Interviewer: The target is TsaB, the dimerization subunit of the tRNA threonylcarbamoyltransferase complex, from the Terrabacteria group.

Target sequence: MKRLLFDVSTNVMFVGYSKGDILIDFSIRIATRDHAKYLVDRIDQVLRRNKIKIDDIQEIIIGYGPGSYTGLRIAVTVGKMLAYTKQITLRTVSSLYFMTSGYEGKVVALIDARRGHVFSAVYKNGKVILPDGYRRLSDLSELPEYKLARTVFIDDRHFEINPKRIIEHSTIVDNIDDLTPNYLRRTEAETLHDQKSNT

Starting nanobody: DVQLVESGGGLVQPGGSLRLSCAASGDTSSIIAMGWYRQAPGKQRELVATILSPSIIIYADSVKGRFTISRDNAKNTVYLQMNSLRPEDTAVYYCNAVSLRPNGEQHNYWGQGTLVTVSS

Predicted structure:
Amino acid sequence: MKRLLFDVSTNVMFVGYSKGDILIDFSIRIATRDHAKYLVDRIDQVLRRNKIKIDDIQEIIIGYGPGSYTGLRIAVTVGKMLAYTKQITLRTVSSLYFMTSGYEGKVVALIDARRGHVFSAVYKNGKVILPDGYRRLSDLSELPEYKLARTVFIDDRHFEINPKRIIEHSTIVDNIDDLTPNYLRRTEAETLHDQKSNT
Amino acid sequence: DVQLVESGGGLVQPGGSLRLSCAASGDTSSIIAMGWYRQAPGKQRELVATILSPSIIIYADSVKGRFTISRDNAKNTVYLQMNSLRPEDTAVYYCNAVSLRPNGEQHNYWGQGTLVTVSS
């Protein structure tokens, strides 16, 4: 099965082409600011140099968040456009999972969320130990799940890709028109509100 | 804003050909895709073709092999070559541009439409 995999949640734009569980080719862009044209261009380059067209792709897997507001909208918009005719299955996966899927052992995956906060999760050999969350960076040292873990602040020097793990962890998008990025930030505000309501 | 100006519609016999053109002007720097949709009387608007890049072209199944979309980036113009036209292709054809601005806002722009009638 031929797949495209891409994530634009950080300063790393990753575009991969896989056959089955094997990453055949990829392209990376490193930038502080991205445009959808650069993602489209990277996808086009990967297809062209592998002598395939978009019609040859059966599935697309996107990192749909958490991460950069602009980057997430780029990835989701392009993914929806490519899957519009429903000849291509669209799948989503956590961007924290996507960009750290290749690390072995216990990993704390982090994306900067500004103002002393991070988007974070803890994985061990591709299995979720602590789900995605919007957290204060200063609070992380108190979580037992973070003990003895490699900390990965995802950026241009700190990511590893395992397409088999990404494929297995991904979720099919049944209604493409309803797909929106996973922003997470409302979850922290909603959690505080729910705690007050329970007391 | 983006303005789209369509041309090339008309009356044609079954089996005939038409070429549609759509020129984009204004703030075109954020356009990531251009294409064509159509709407027949009493039907919902449907995709005909969209082009993101030379290797990323999407056609509706109903037009594959008969219609060809192309884009001249220097002129911000998209073309639809329609061959082997059928009465079922009769519709108003709308040019579409998808813009994704640096602030993450997505905008869809539409032309006024051009009528294609396939009739003997």

Designer: All structures and binding outcomes here are predictions, with no affinity measurements behind them.

Interviewer: Numbering sequentially along each chain, what does R101G in the binder's CDR3 do?

Designer: R101 has no steady contact with the target. Its replacement is favored by the calculation, so this becomes the working design. Glycine makes no steady contact either, but binder N103 gains a backbone hydrogen bond to target R73, while binder P102 eases off target H35. A more flexible loop may settle differently.

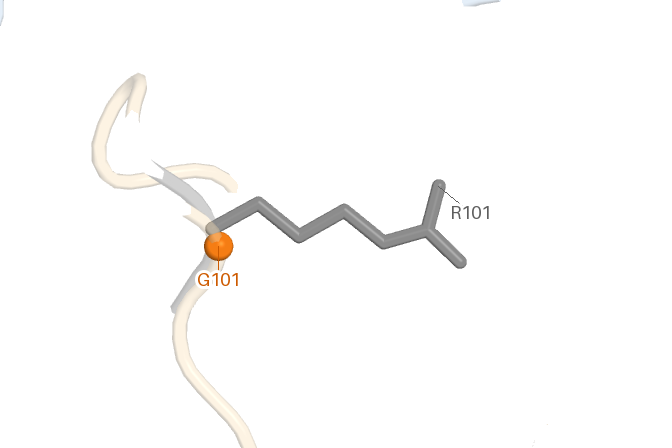
R101G, with no target residue near enough to draw; close-ups show old side chains in gray, new ones in orange and target residues in blue. Dashes in these pictures mark polar contacts in a single prediction; a bond that most other predictions lack is treated as absent in the text.

Interviewer: What about L52M/I58D/L100P/G104P?

Designer: In CDR2, L52 rests on target V40 and M81, and I58 on L82 and T85. In CDR3, L100 meets target A36 and T77, while G104 grazes T70, R73 and I74. This mutant is predicted to bind worse, and is dropped. The pose shifts, and framework L47 leaves target Y84. M52 adds target L82, D58 trades L82 for a salt bridge to K86, P100 adds R73 and I74, and P104 reaches K80 and T180. Charging a hydrophobic contact or stiffening CDR3 could be costly, but no substitution can be singled out.

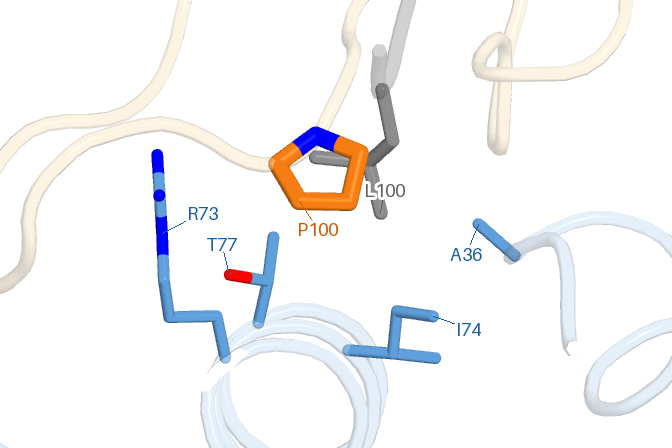
L100P beside target A36, R73, I74 and T77.

Interviewer: And S30H/S55A/N103D/Q106R?

Designer: S30, in CDR1, brushes target H35. S55, in CDR2, hydrogen-bonds to target D44 through side chain and backbone, touches L47, and pairs backbones with I54. N103 has its bond to target R73, and Q106 lies against T77. Predicted binding is about the same, so the working design stands. A55 gives up the hydroxyl bond but keeps the backbone bonds and contacts target D44, L47 and R48. D103 loses the R73 bond, H30 only skims target H35 and K37, and R106 stays on T77. Gains and losses may cancel.

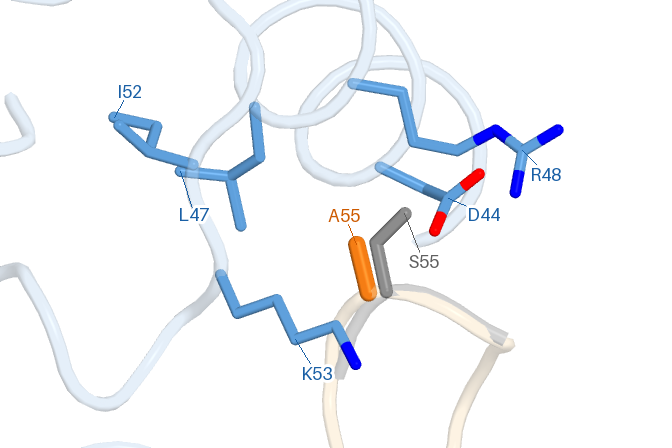
S55A with target D44, L47, R48, I52 and K53.

Interviewer: Suppose the only substitution is S55Y?

Designer: That replaces the same serine, bonded to target D44 and I54. The calculation has no real preference, and serine stays. Tyrosine keeps the backbone bonds and lies against target D44, L47 and R48, as alanine does. The backbone seems to matter more here than the side chain.

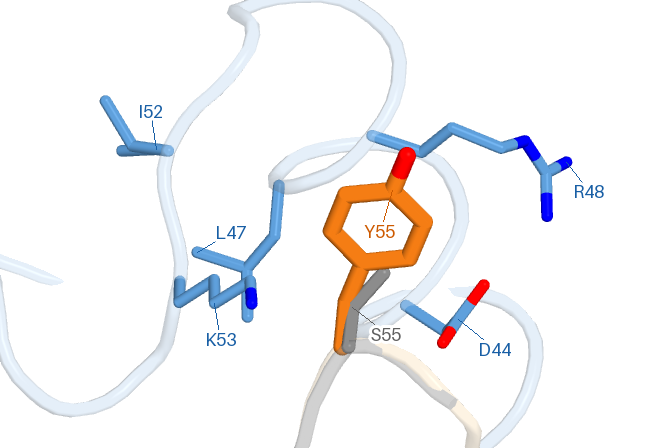
S55Y with target D44, L47, R48, I52 and K53.

Interviewer: Back in CDR3, how does L100M fare?

Designer: Leucine sits against target A36 and T77. Methionine is predicted to stabilize the complex, and joins the working design. It keeps those contacts, reaches target R73 and I74, and makes a backbone hydrogen bond to H35. Its flexible, unbranched chain probably fits better between these helices.

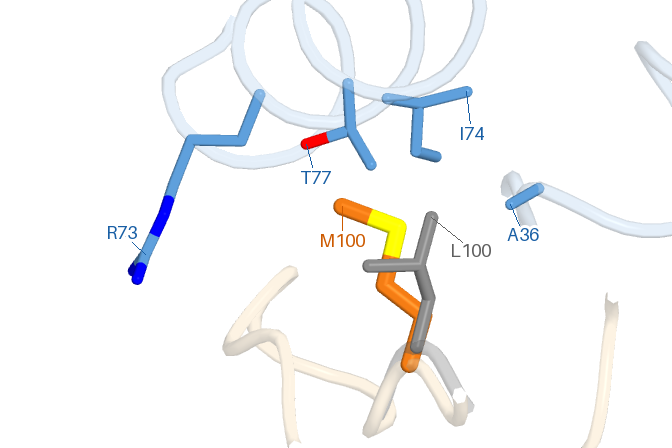
L100M among target A36, R73, I74 and T77.

Interviewer: What happens with M100F?

Designer: Methionine has the contacts just described, from target H35 and A36 across to R73, I74 and T77. Phenylalanine is disfavored by the calculation, so methionine remains. The ring still meets target A36, I74 and T77, but the R73 contact and H35 bond disappear. It may be too broad and rigid for the space.

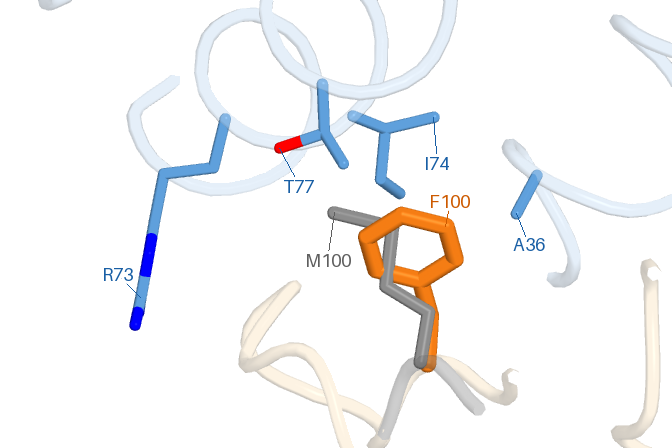
M100F among target A36, R73, I74 and T77.

Interviewer: Further along the loop, P102D?

Designer: Proline only grazes target T70. Predicted binding hardly moves, and the mutant is set aside. Aspartate forms a salt bridge with target R33, but binder N103 loses its bond to R73, which may offset it.

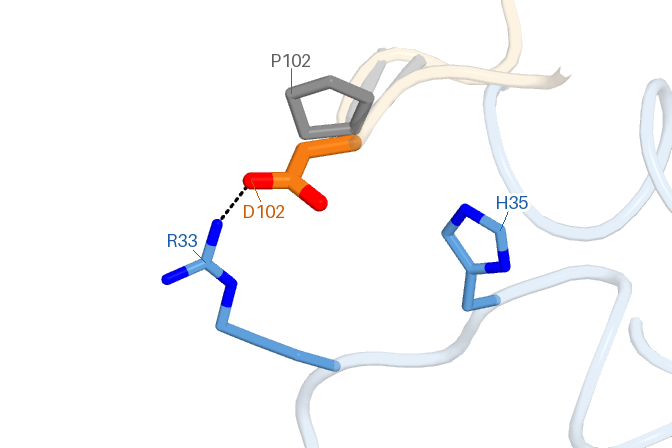
P102D near target R33 and H35.

Interviewer: And E105D, which shortens an acidic side chain?

Designer: Glutamate makes only glancing contact with target R73. The calculation rates the mutant about level, so E105 stays. Aspartate forms a salt bridge with R73, while binder N103 again loses its bond to that arginine. It looks like one polar contact exchanged for another.

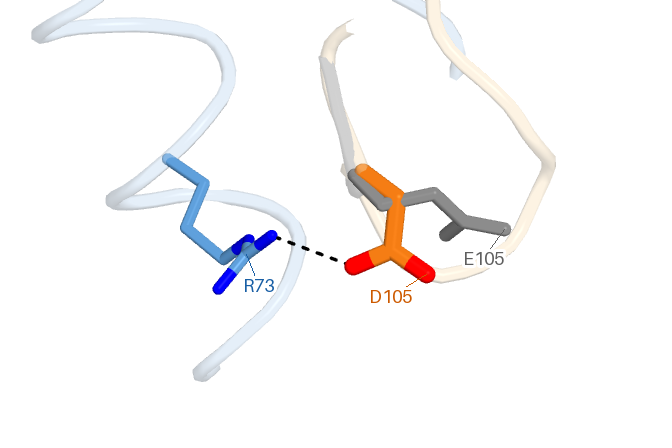
E105D beside target R73.

Interviewer: In CDR2, what does S53K do?

Designer: S53 sits against target D44 and hydrogen-bonds to it. Lysine is predicted to bind far worse, and is not kept. It lies along target V40, D41 and D44 without that hydrogen bond or a salt bridge, and binder M100 loses its bond to target H35. Despite the complementary charge, the site probably suits a short hydrogen-bond donor.

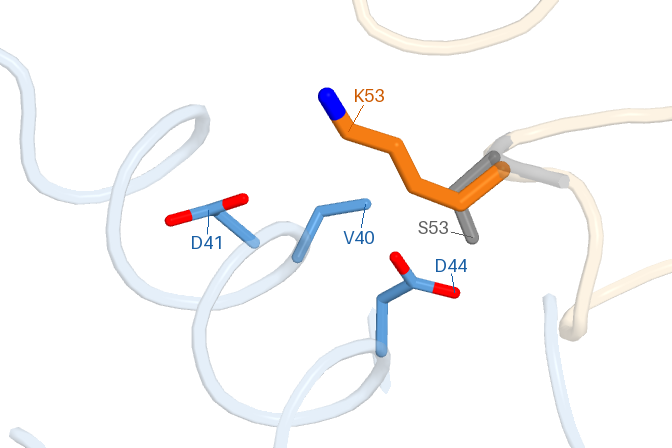
S53K with target V40, D41 and D44.

Interviewer: Next door, P54S?

Designer: Proline has just a light touch on target D44. Replacing it is predicted to destabilize the complex greatly, so it stays. Serine skims target D44 and R48, and framework D61 loses its hydrogen bond to target Q87. The local contacts hardly explain so large an effect; proline may hold CDR2 in shape for its neighbors.

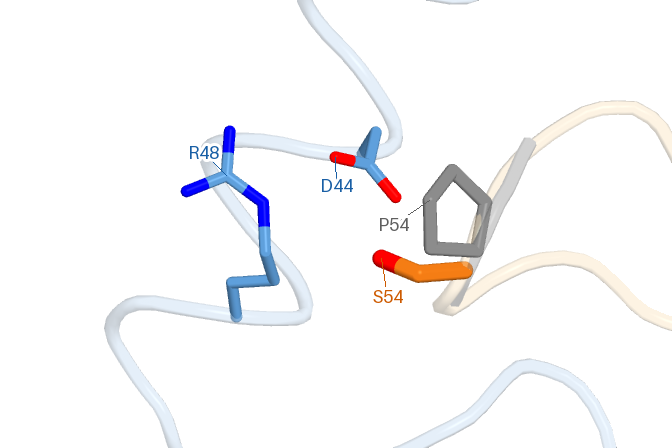
P54S near target D44 and R48.

Interviewer: How about S30F/S55A/P102D/G104N?

Designer: S30 brushes target H35, S55 bonds to D44 and I54, P102 grazes T70, and G104 lightly meets T70 and R73. This mutant is predicted to bind better, and all four substitutions enter the working design. F30 rests on target H35 and K37, A55 keeps its backbone bonds, and D102 merely skims H35. N104 hydrogen-bonds to the backbone of target D34 and A36, contacts H35, T70 and I74, and bonds to R73 through its own backbone. Binder G101 gains a backbone bond to target H35, while M100 loses target I74 and N103 its R73 bond. F30 and N104 are plausible contributors, but neither is tested alone.

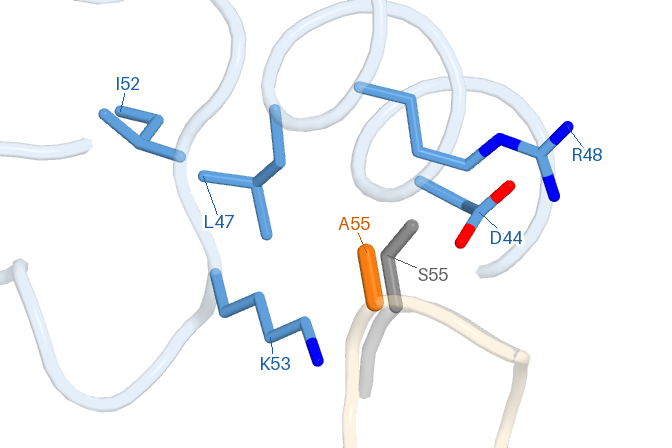
S55A with target D44, L47, R48, I52 and K53.

Interviewer: What about Q106R by itself?

Designer: Glutamine now only just reaches target T77. Predicted binding is essentially unchanged, and Q106 is retained. Arginine brushes target T77 and M81, probably too lightly to matter.

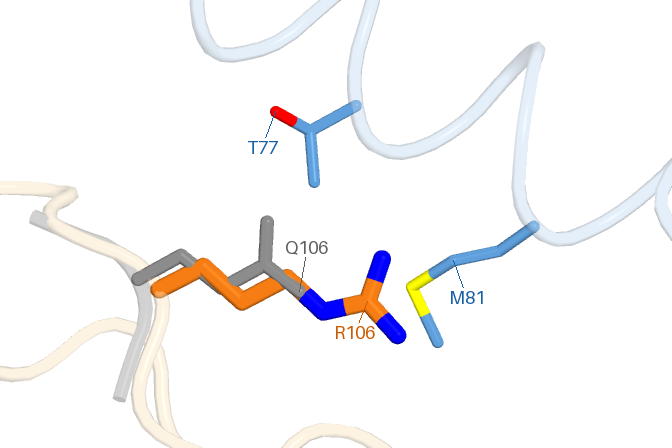
Q106R near target T77 and M81.

Interviewer: What does the calculation make of M100V?

Designer: In the current working design, methionine contacts target A36 and T77. Valine is strongly disfavored, and is dropped. It contacts target A36 and H35, with a backbone bond to H35, but no longer reaches T77. Elsewhere, binder L52 leaves target M81, and binder D61 loses target Q87. A short side chain branched near the backbone may seat the loop differently.

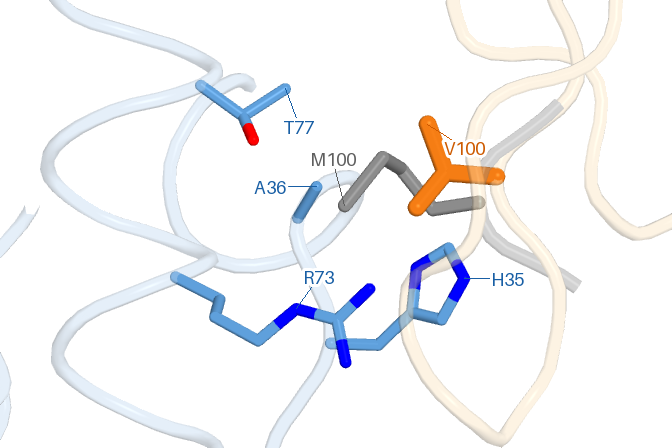
M100V with target H35, A36, R73 and T77.

Interviewer: And V98I, also in CDR3?

Designer: Valine rests on target M81. Isoleucine is predicted to destabilize the complex, so valine stays. It still meets M81, and binder S29 gains a backbone bond to target K37, but binder L52, I58 and D61 lose target M81, L82 and Q87 respectively. The extra bulk may nudge the binder off that patch.

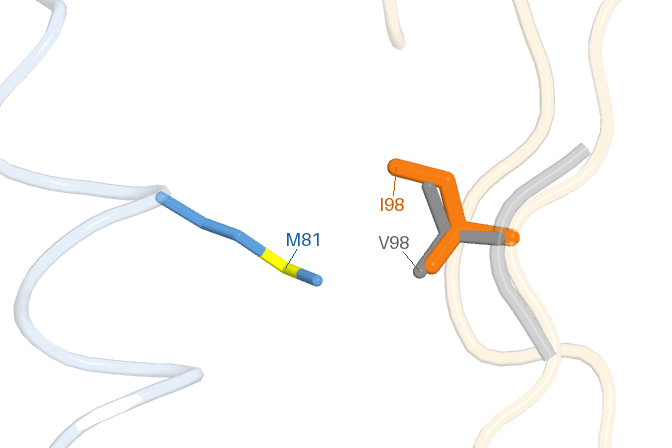
V98I against target M81.

Interviewer: How does M100I compare?

Designer: It replaces the same methionine on target A36 and T77. This mutant is predicted to bind far worse, leaving the working design as it is. Isoleucine keeps both contacts and makes a backbone bond to target H35, yet binder N104 loses target D34 and H35, and binder I58 loses target L82. Since isoleucine reaches T77, reach alone cannot be the explanation. The beta branch it shares with valine is a likelier cause.

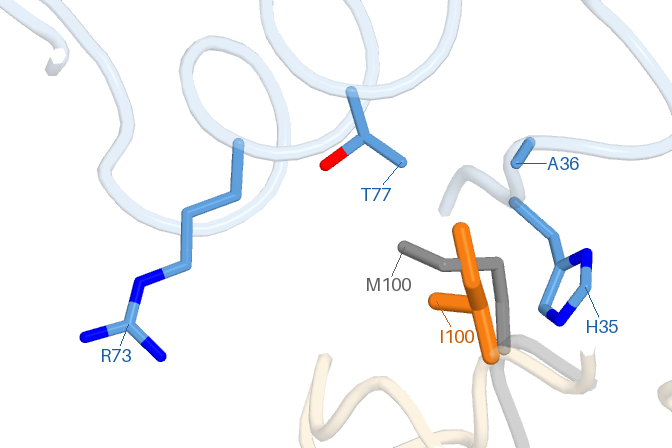
M100I with target H35, A36, R73 and T77.

Interviewer: Which design is best overall?

Designer: The one carrying S30F/S55A/L100M/R101G/P102D/G104N. It is predicted to bind far better than the starting nanobody, with a confidently modelled interface.

Its sequence: DVQLVESGGGLVQPGGSLRLSCAASGDTSFIIAMGWYRQAPGKQRELVATILSPAIIIYADSVKGRFTISRDNAKNTVYLQMNSLRPEDTAVYYCNAVSMGDNNEQHNYWGQGTLVTVSS

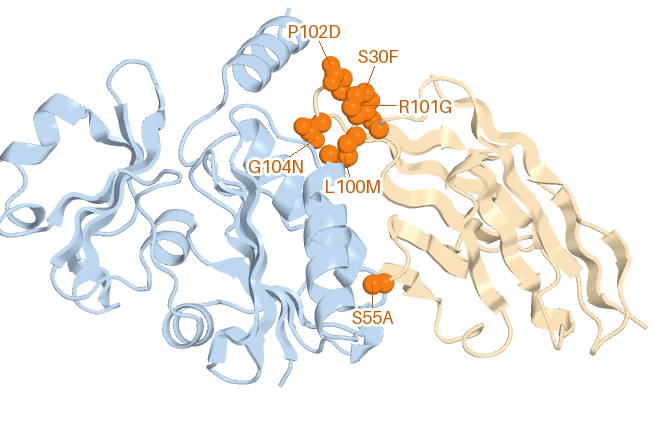
The final complex, with the target pale blue, the binder pale orange and side chains that differ from the start as orange spheres.

Interviewer: What does this target want from a binder?

Designer: The predictions favor hydrophobic cover for the target's helices: binder I32, L52 and V98 around target M81, I56 on I43 and I54, and I58 on L82 and T85. From the framework, L47 meets target Y84, while D61 and K64 hydrogen-bond to Q87. Near target D44, the favored residues are a small serine at binder position 53 and proline at 54, while 55 bonds through its backbone and tolerates different side chains.

In CDR3, the calculation prefers flexible, unbranched methionine at 100 and glycine at 101. Asparagine at 104, bonding to the target backbone at D34 and A36, and phenylalanine at 30, against target H35 and K37, are supported only as part of a combination. Added salt bridges from binder positions 102 and 105 bring no clear predicted gain. The predictions argue against a ring or beta branch at 100, extra bulk at 98, lysine at 53, and giving up the proline at 54.